Client: My target is an EF-hand domain-containing protein from Pseudomonadota: MYSKVDLAMDLERTLARGFDVFRISKVVFDIYQDHGLEITASMDQVLLTLMAMEEGKEFELTESEFLALISKVKAM

My starting binder is a nanobody of 116 residues: QLQLVESGGGLVQAGGSMRLSCAASGSISNYHMGWHRQAPGKQRELVAAIFRRYTEYDDSVKGRFTISRDNTKNTVYLQMNSLKVEDTAVYYCARLRPVTYEADYWGQGTQVTVSS

What is the site like?

Consultant: It is mostly helical. The target offers hydrophobic side chains such as L48, F59 and L69, polar Q45 and T49, and acidic D44, E58 and E65. All three of the binder's CDR loops reach it. Numbering runs sequentially along each chain, without an antibody scheme. All structures and binding effects here are computed predictions, not laboratory measurements.

Client: The first step is N to L at position 30 with H to Y at position 32, in CDR1. Should it be avoided?

Consultant: No, it boosts predicted binding, and both mutations carry forward. Binder N30 rests against target F59, while leucine also reaches E55. Binder H32 only grazes target T49, whereas tyrosine sits against it and hydrogen bonds to Q45 and T49. Its longer reach and hydroxyl plausibly suit this polar patch, though either mutation could be responsible.

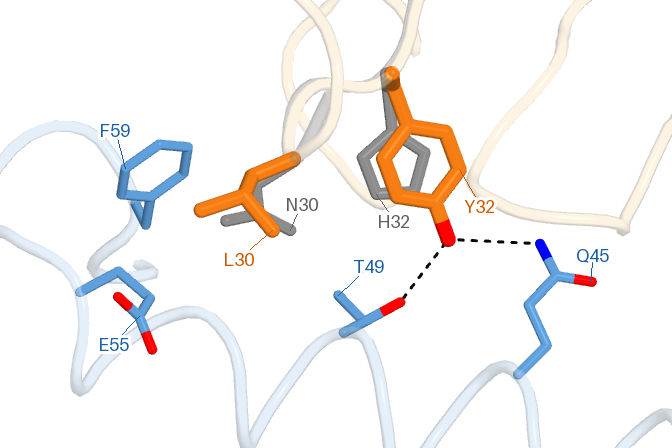
N to L at position 30 and H to Y at position 32, with old side chains gray, new ones orange, and target Q45, T49, E55 and F59 blue. Dashes in these pictures mark polar contacts in a single prediction; the text counts only contacts that most of the models share.

Client: Does R to G at position 53, with T to S at position 100, gain affinity?

Consultant: Yes, predicted affinity improves, making this the best design so far. CDR2 gives up R53's salt bridge to target D44. In CDR3, position 100 loses a faint touch on target E65, and P98 leaves target L61. Neither new residue makes a lasting contact, so the contacts don't explain the gain.

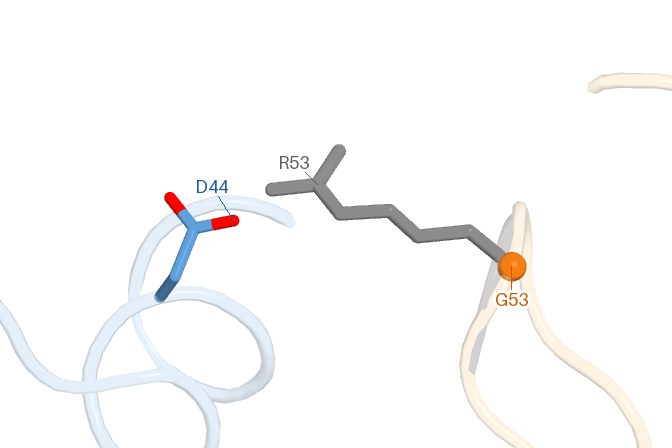
R to G at position 53, beside target D44.

Client: Where does F to R at position 51, with V to L at position 99, stand against the best design so far?

Consultant: Far behind in predicted binding. Binder F51 lies against target L48 and T49, and binder V99 against target A68 and L69; the variant has no reliable placement. Burying a charge or crowding in a larger side chain could each be costly.

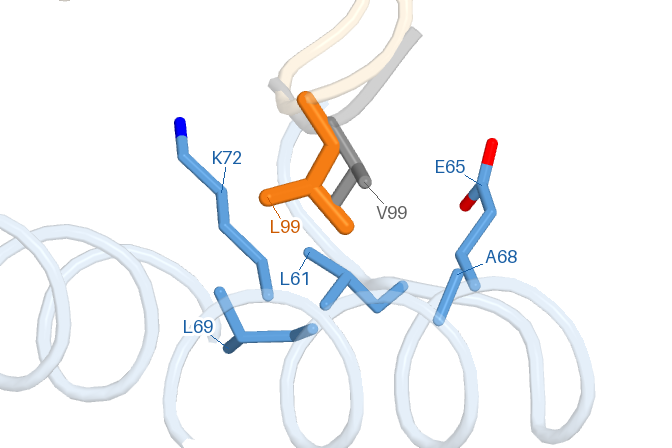
V to L at position 99, near target A68 and L69.

Client: Evaluate the effect of Y to F at position 32.

Consultant: Predicted affinity decreases sharply. The ring still meets target T49, but the hydrogen bonds to Q45 and T49 disappear. Binder L30 also loses target E55, while binder P98 regains target L61. Since the mutation removes only a hydroxyl, that group's bonding appears to matter greatly.

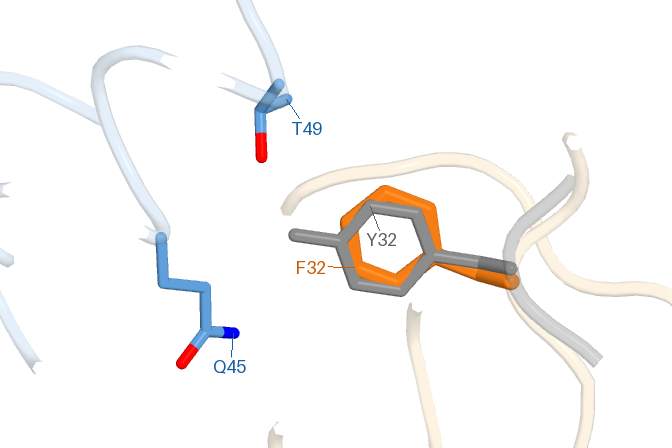
Y to F at position 32, with target Q45 and T49.

Client: What's the effect of L to Y at position 30?

Consultant: Negative, by prediction. Tyrosine lies against target E55 and F59 just as leucine does, so the contacts offer no clear reason. A smaller, aliphatic side chain may simply fit better, and leucine stays.

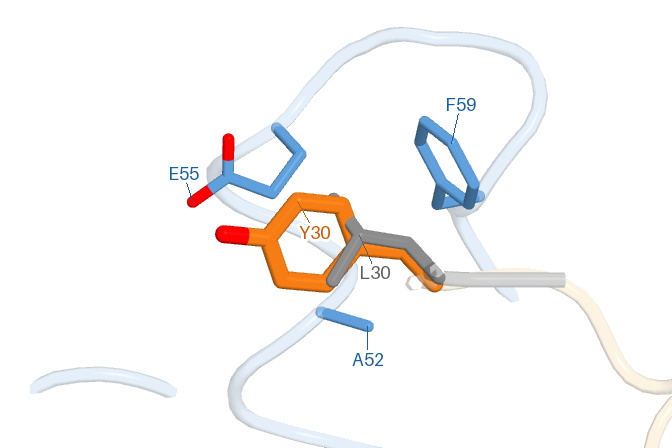
L to Y at position 30, with target A52, E55 and F59.

Client: Is R to A at position 52, with S to T at position 100, likely to make the binder stickier?

Consultant: No, predicted binding is about unchanged, so neither is kept. Arginine leans on target L48, which alanine merely brushes, and binder P98 regains target L61. Neither serine nor threonine at position 100 holds a contact. This suggests that arginine's charge contributes little here.

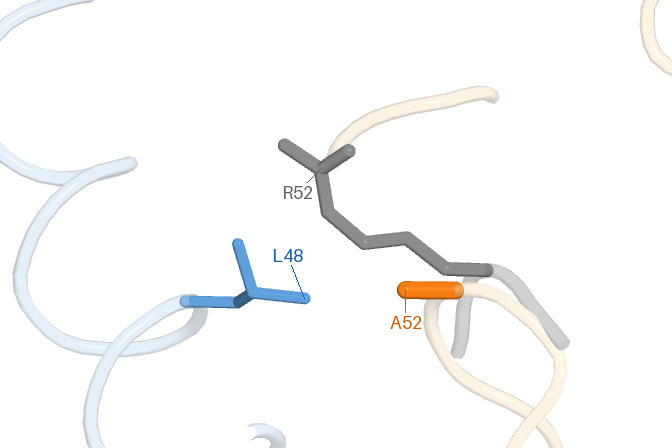
R to A at position 52, beside target L48.

Client: Should Y to Q at position 31, with R to K at position 97, be avoided?

Consultant: Yes, predicted binding drops steeply, leaving no trustworthy pose. Binder Y31 normally rests on target F59, while binder R97 forms a salt bridge with target E65 and hydrogen bonds to the E58 and E60 backbone. Lysine keeps the charge but lacks arginine's spread of donors, and glutamine has no aromatic face. Either loss might be responsible.

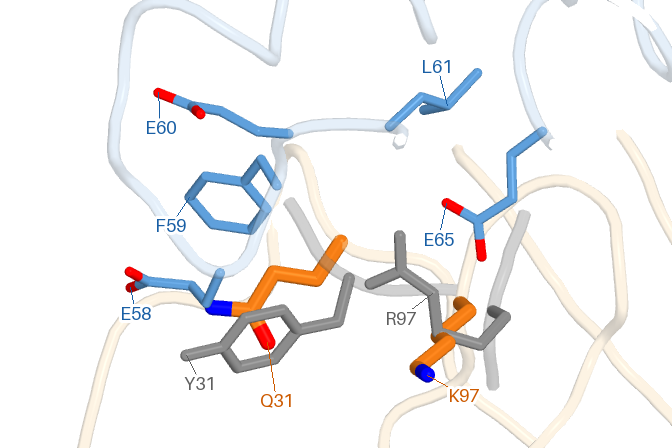
Y to Q at position 31 and R to K at position 97, near target E58, F59, E60 and E65.

Client: Is Y to I at position 32, with Y to F at position 54, a gain in affinity?

Consultant: No, it greatly reduces predicted affinity, and the pose becomes uncertain. Binder Y32 hydrogen bonds to target Q45 and T49, and binder Y54 to target D44. Neither replacement side chain can do that. Position 32 is already sensitive alone, so this doesn't establish the worth of Y54's hydroxyl.

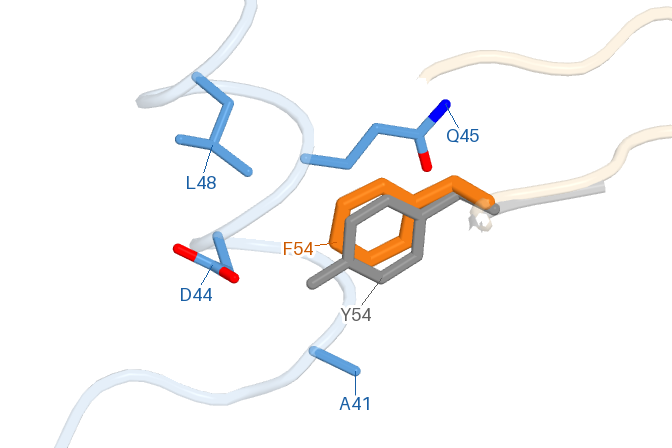
Y to F at position 54, with target A41, D44 and Q45.

Client: Where does R to Q at position 97, with P to E at position 98, stand?

Consultant: Far behind the best design so far, as modelled, with no dependable placement. Binder R97 pairs with target E65, and binder P98 sits on target T49. Removing a positive charge and adding a negative one probably suits this acidic region poorly, and losing proline may loosen CDR3.

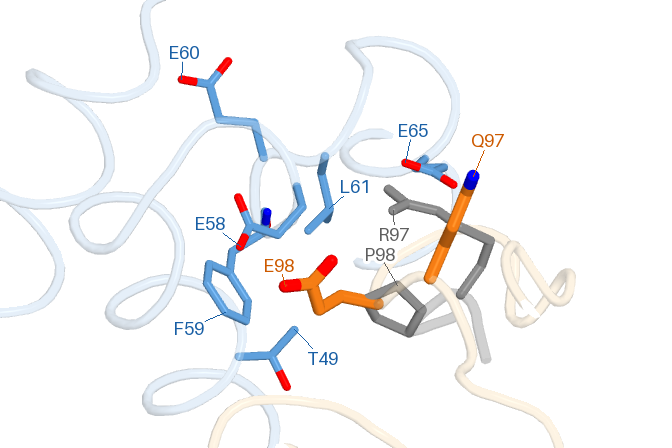
R to Q at position 97 and P to E at position 98, overlaid on the earlier pose near target T49 and E65.

Client: Evaluate Y to H at position 32 together with V to H at position 99.

Consultant: Computed affinity falls a long way, and no convincing complex emerges. Position 32 trades its hydrogen-bonding tyrosine for the histidine that originally just grazed target T49. Position 99 brings a larger, polar ring where valine meets target A68 and L69. Both could hurt.

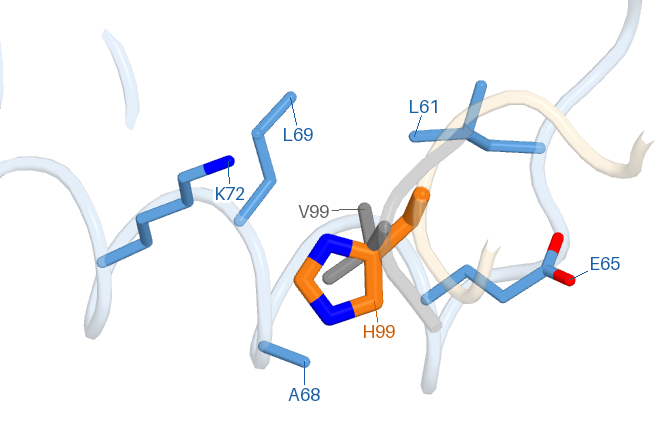
V to H at position 99, near target A68 and L69.

Client: What about Y to R at position 54 with Y to G at position 101?

Consultant: Negative, and strongly so in the prediction. Binder Y54 covers target A41, D44 and Q45, while binder Y101 skims target Q45 and K72. Arginine could in principle pair with target D44, but the variant has no reliable pose. The missing rings or a floppier CDR3 may be why.

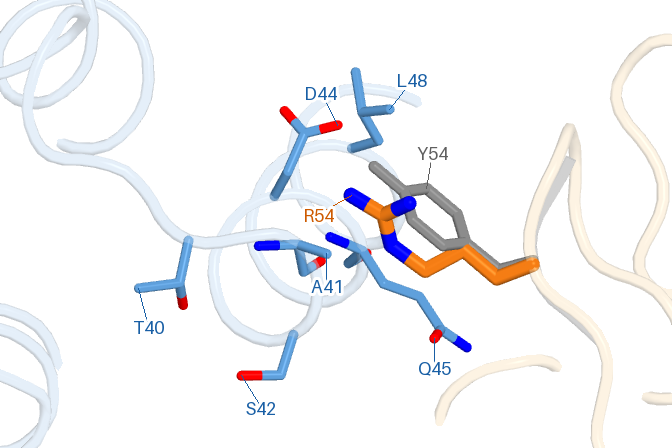
Y to R at position 54, overlaid on the earlier pose near target A41, D44 and Q45.

Client: Is Y to W at position 101 likely to make it stickier?

Consultant: No, it is predicted to be far less sticky, and its placement is unresolved. Tyrosine's light touch on target Q45 and K72 doesn't explain so large an effect. Perhaps the bulkier indole lacks room.

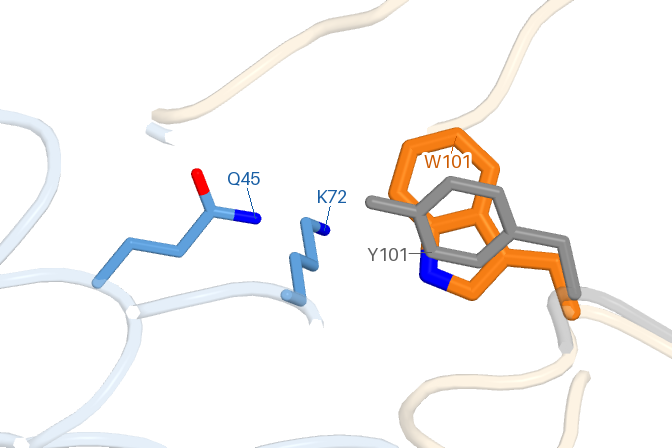
Y to W at position 101, with target Q45 and K72.

Client: Should R to L at position 52 be avoided?

Consultant: No, it boosts predicted binding and becomes the best design so far. Leucine lies against target L48 as arginine does, plausibly giving that hydrophobic residue a better-matched, uncharged partner. Alanine, in the earlier neutral pair, may be too short to do this. The gain comes although binder R97 loses its hydrogen bond to the target's E58 backbone.

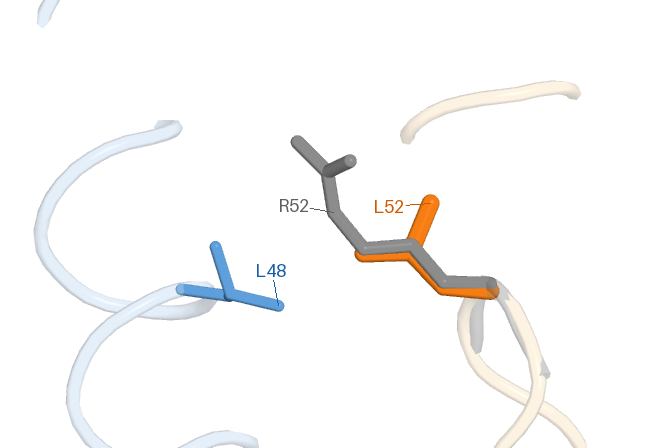
R to L at position 52, beside target L48.

Client: Is Y to R at position 32 a gain-of-affinity mutation?

Consultant: No, predicted affinity is much lower. Tyrosine's hydrogen bonds to target Q45 and T49 give way to glancing contact. Binder V99 gains contact with target L61 and a backbone hydrogen bond to target K72, without making up the loss. Apparently a flexible donor cannot replace a hydroxyl held on a rigid ring.

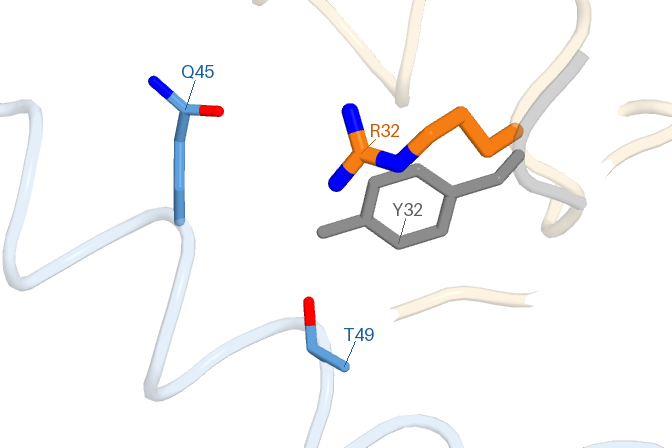
Y to R at position 32, with target Q45 and T49.

Client: Where does Y to H at position 54, with P to M at position 98, stand?

Consultant: Far behind the best design so far in predicted binding, without a credible pose. Histidine may not reproduce tyrosine's reach to target D44, while methionine removes proline's backbone constraint beside target T49. Their effects can't be separated.

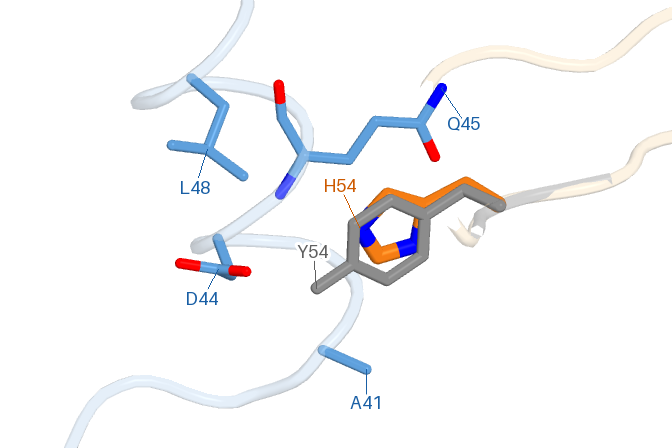
Y to H at position 54, overlaid on the earlier pose near target A41, D44 and Q45.

Client: Evaluate Y to F at position 31 with R to Y at position 97.

Consultant: Expected affinity decreases heavily, and the binder's position is uncertain. Phenylalanine preserves the ring that meets target E58 and F59. Tyrosine cannot preserve arginine's salt bridge to target E65 and may miss the E60 backbone. That makes position 97 the likelier cause, though it isn't tested alone.

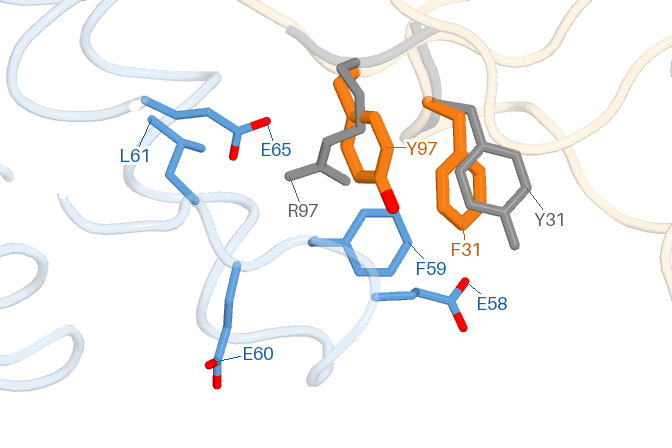
Y to F at position 31 and R to Y at position 97, overlaid on the earlier pose near target E58, F59, E60 and E65.

Client: What does Y to T at position 54 do?

Consultant: Negative, by a wide predicted margin, with no secure pose. Threonine keeps a hydroxyl but is probably too short to cover target A41 and Q45 while bonding to D44. As a lone mutation, it points to binder Y54 itself being important.

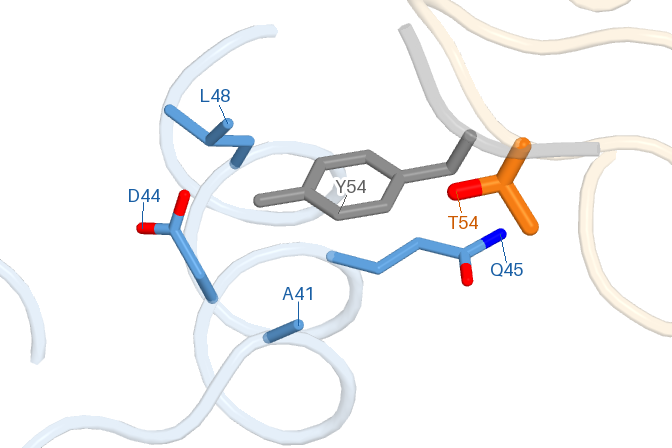
Y to T at position 54, with target A41, D44 and Q45.

Client: Is F to T at position 51, with L to W at position 52, likely to be stickier?

Consultant: No, it is modelled as much less sticky and can't be placed reliably. Binder F51 and L52 both lie on target L48, with the phenylalanine also meeting target T49. Threonine may leave a gap there, and tryptophan may overfill the neighbouring space.

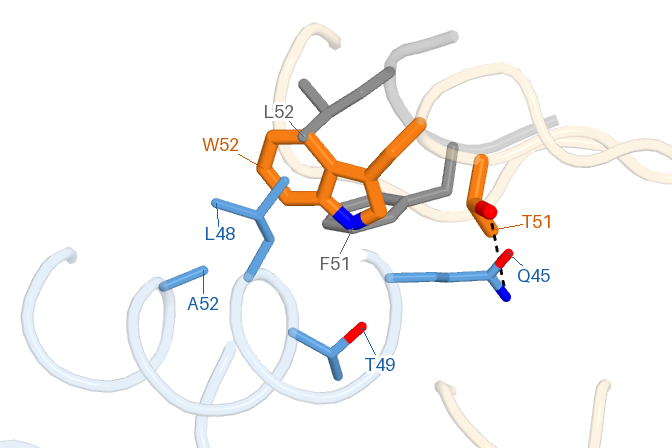
F to T at position 51 and L to W at position 52, near target L48 and T49.

Client: Should V to G at position 99 be avoided?

Consultant: Yes, predicted binding drops severely, and no settled pose remains. Glycine removes the side chain resting on target A68 and L69 and frees the backbone. Alongside the paired leucine and histidine mutations, this suggests a need for a compact hydrophobic residue.

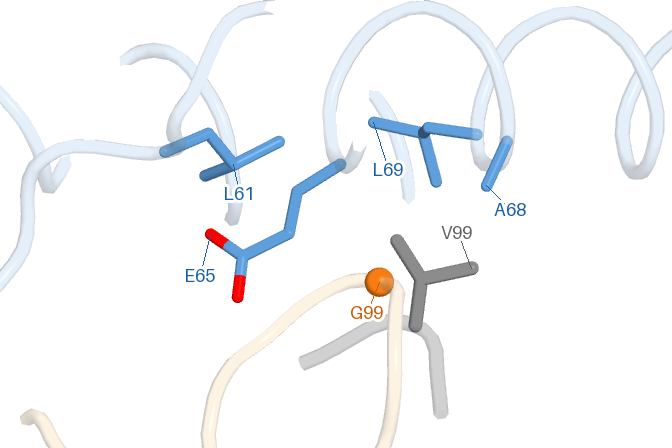
V to G at position 99, near target A68 and L69.

Client: Which design is best overall?

Consultant: The one carrying L30, Y32, L52, G53 and S100. It is predicted to bind far better than the start, with a confidently modelled interface in which binder Y101 also hydrogen bonds to target K72.

Its sequence is: QLQLVESGGGLVQAGGSMRLSCAASGSISLYYMGWHRQAPGKQRELVAAIFLGYTEYDDSVKGRFTISRDNTKNTVYLQMNSLKVEDTAVYYCARLRPVSYEADYWGQGTQVTVSS

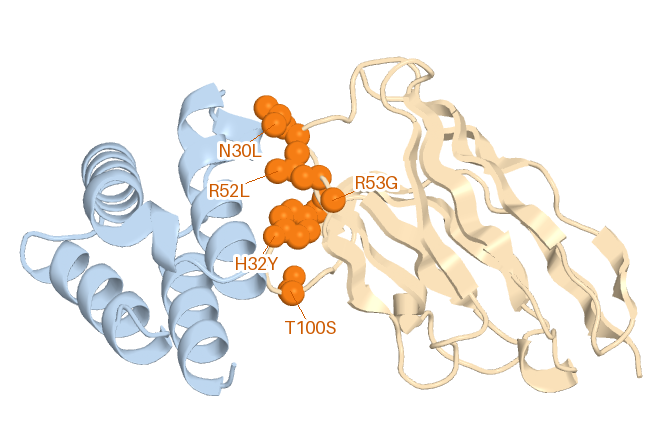
The final complex, with the target pale blue, the binder pale orange, and side chains that differ from the start as orange spheres.

Client: So what does this target want from a binder?

Consultant: The predictions favor tyrosines at the polar patch: binder Y32 bonding to target Q45 and T49, and binder Y54 lying across target A41, D44 and Q45. They favor compact V99 against target A68 and L69, leucine at position 52 against target L48, leucine over tyrosine at position 30, and tyrosine over tryptophan at position 101. Single mutations support each of these.

Paired mutations suggest, less directly, keeping binder R97 for target E65 and the nearby backbone, binder Y31 on target F59, and binder F51 and P98 around target L48 and T49. Binder positions 53 and 100 need no steady contact.

The predictions argue against removing Y32's hydroxyl, shrinking Y54 or V99, adding bulk where the fit may be close, or putting charge against hydrophobic patches. Even a conservative swap can be costly when it removes the group that makes the contact.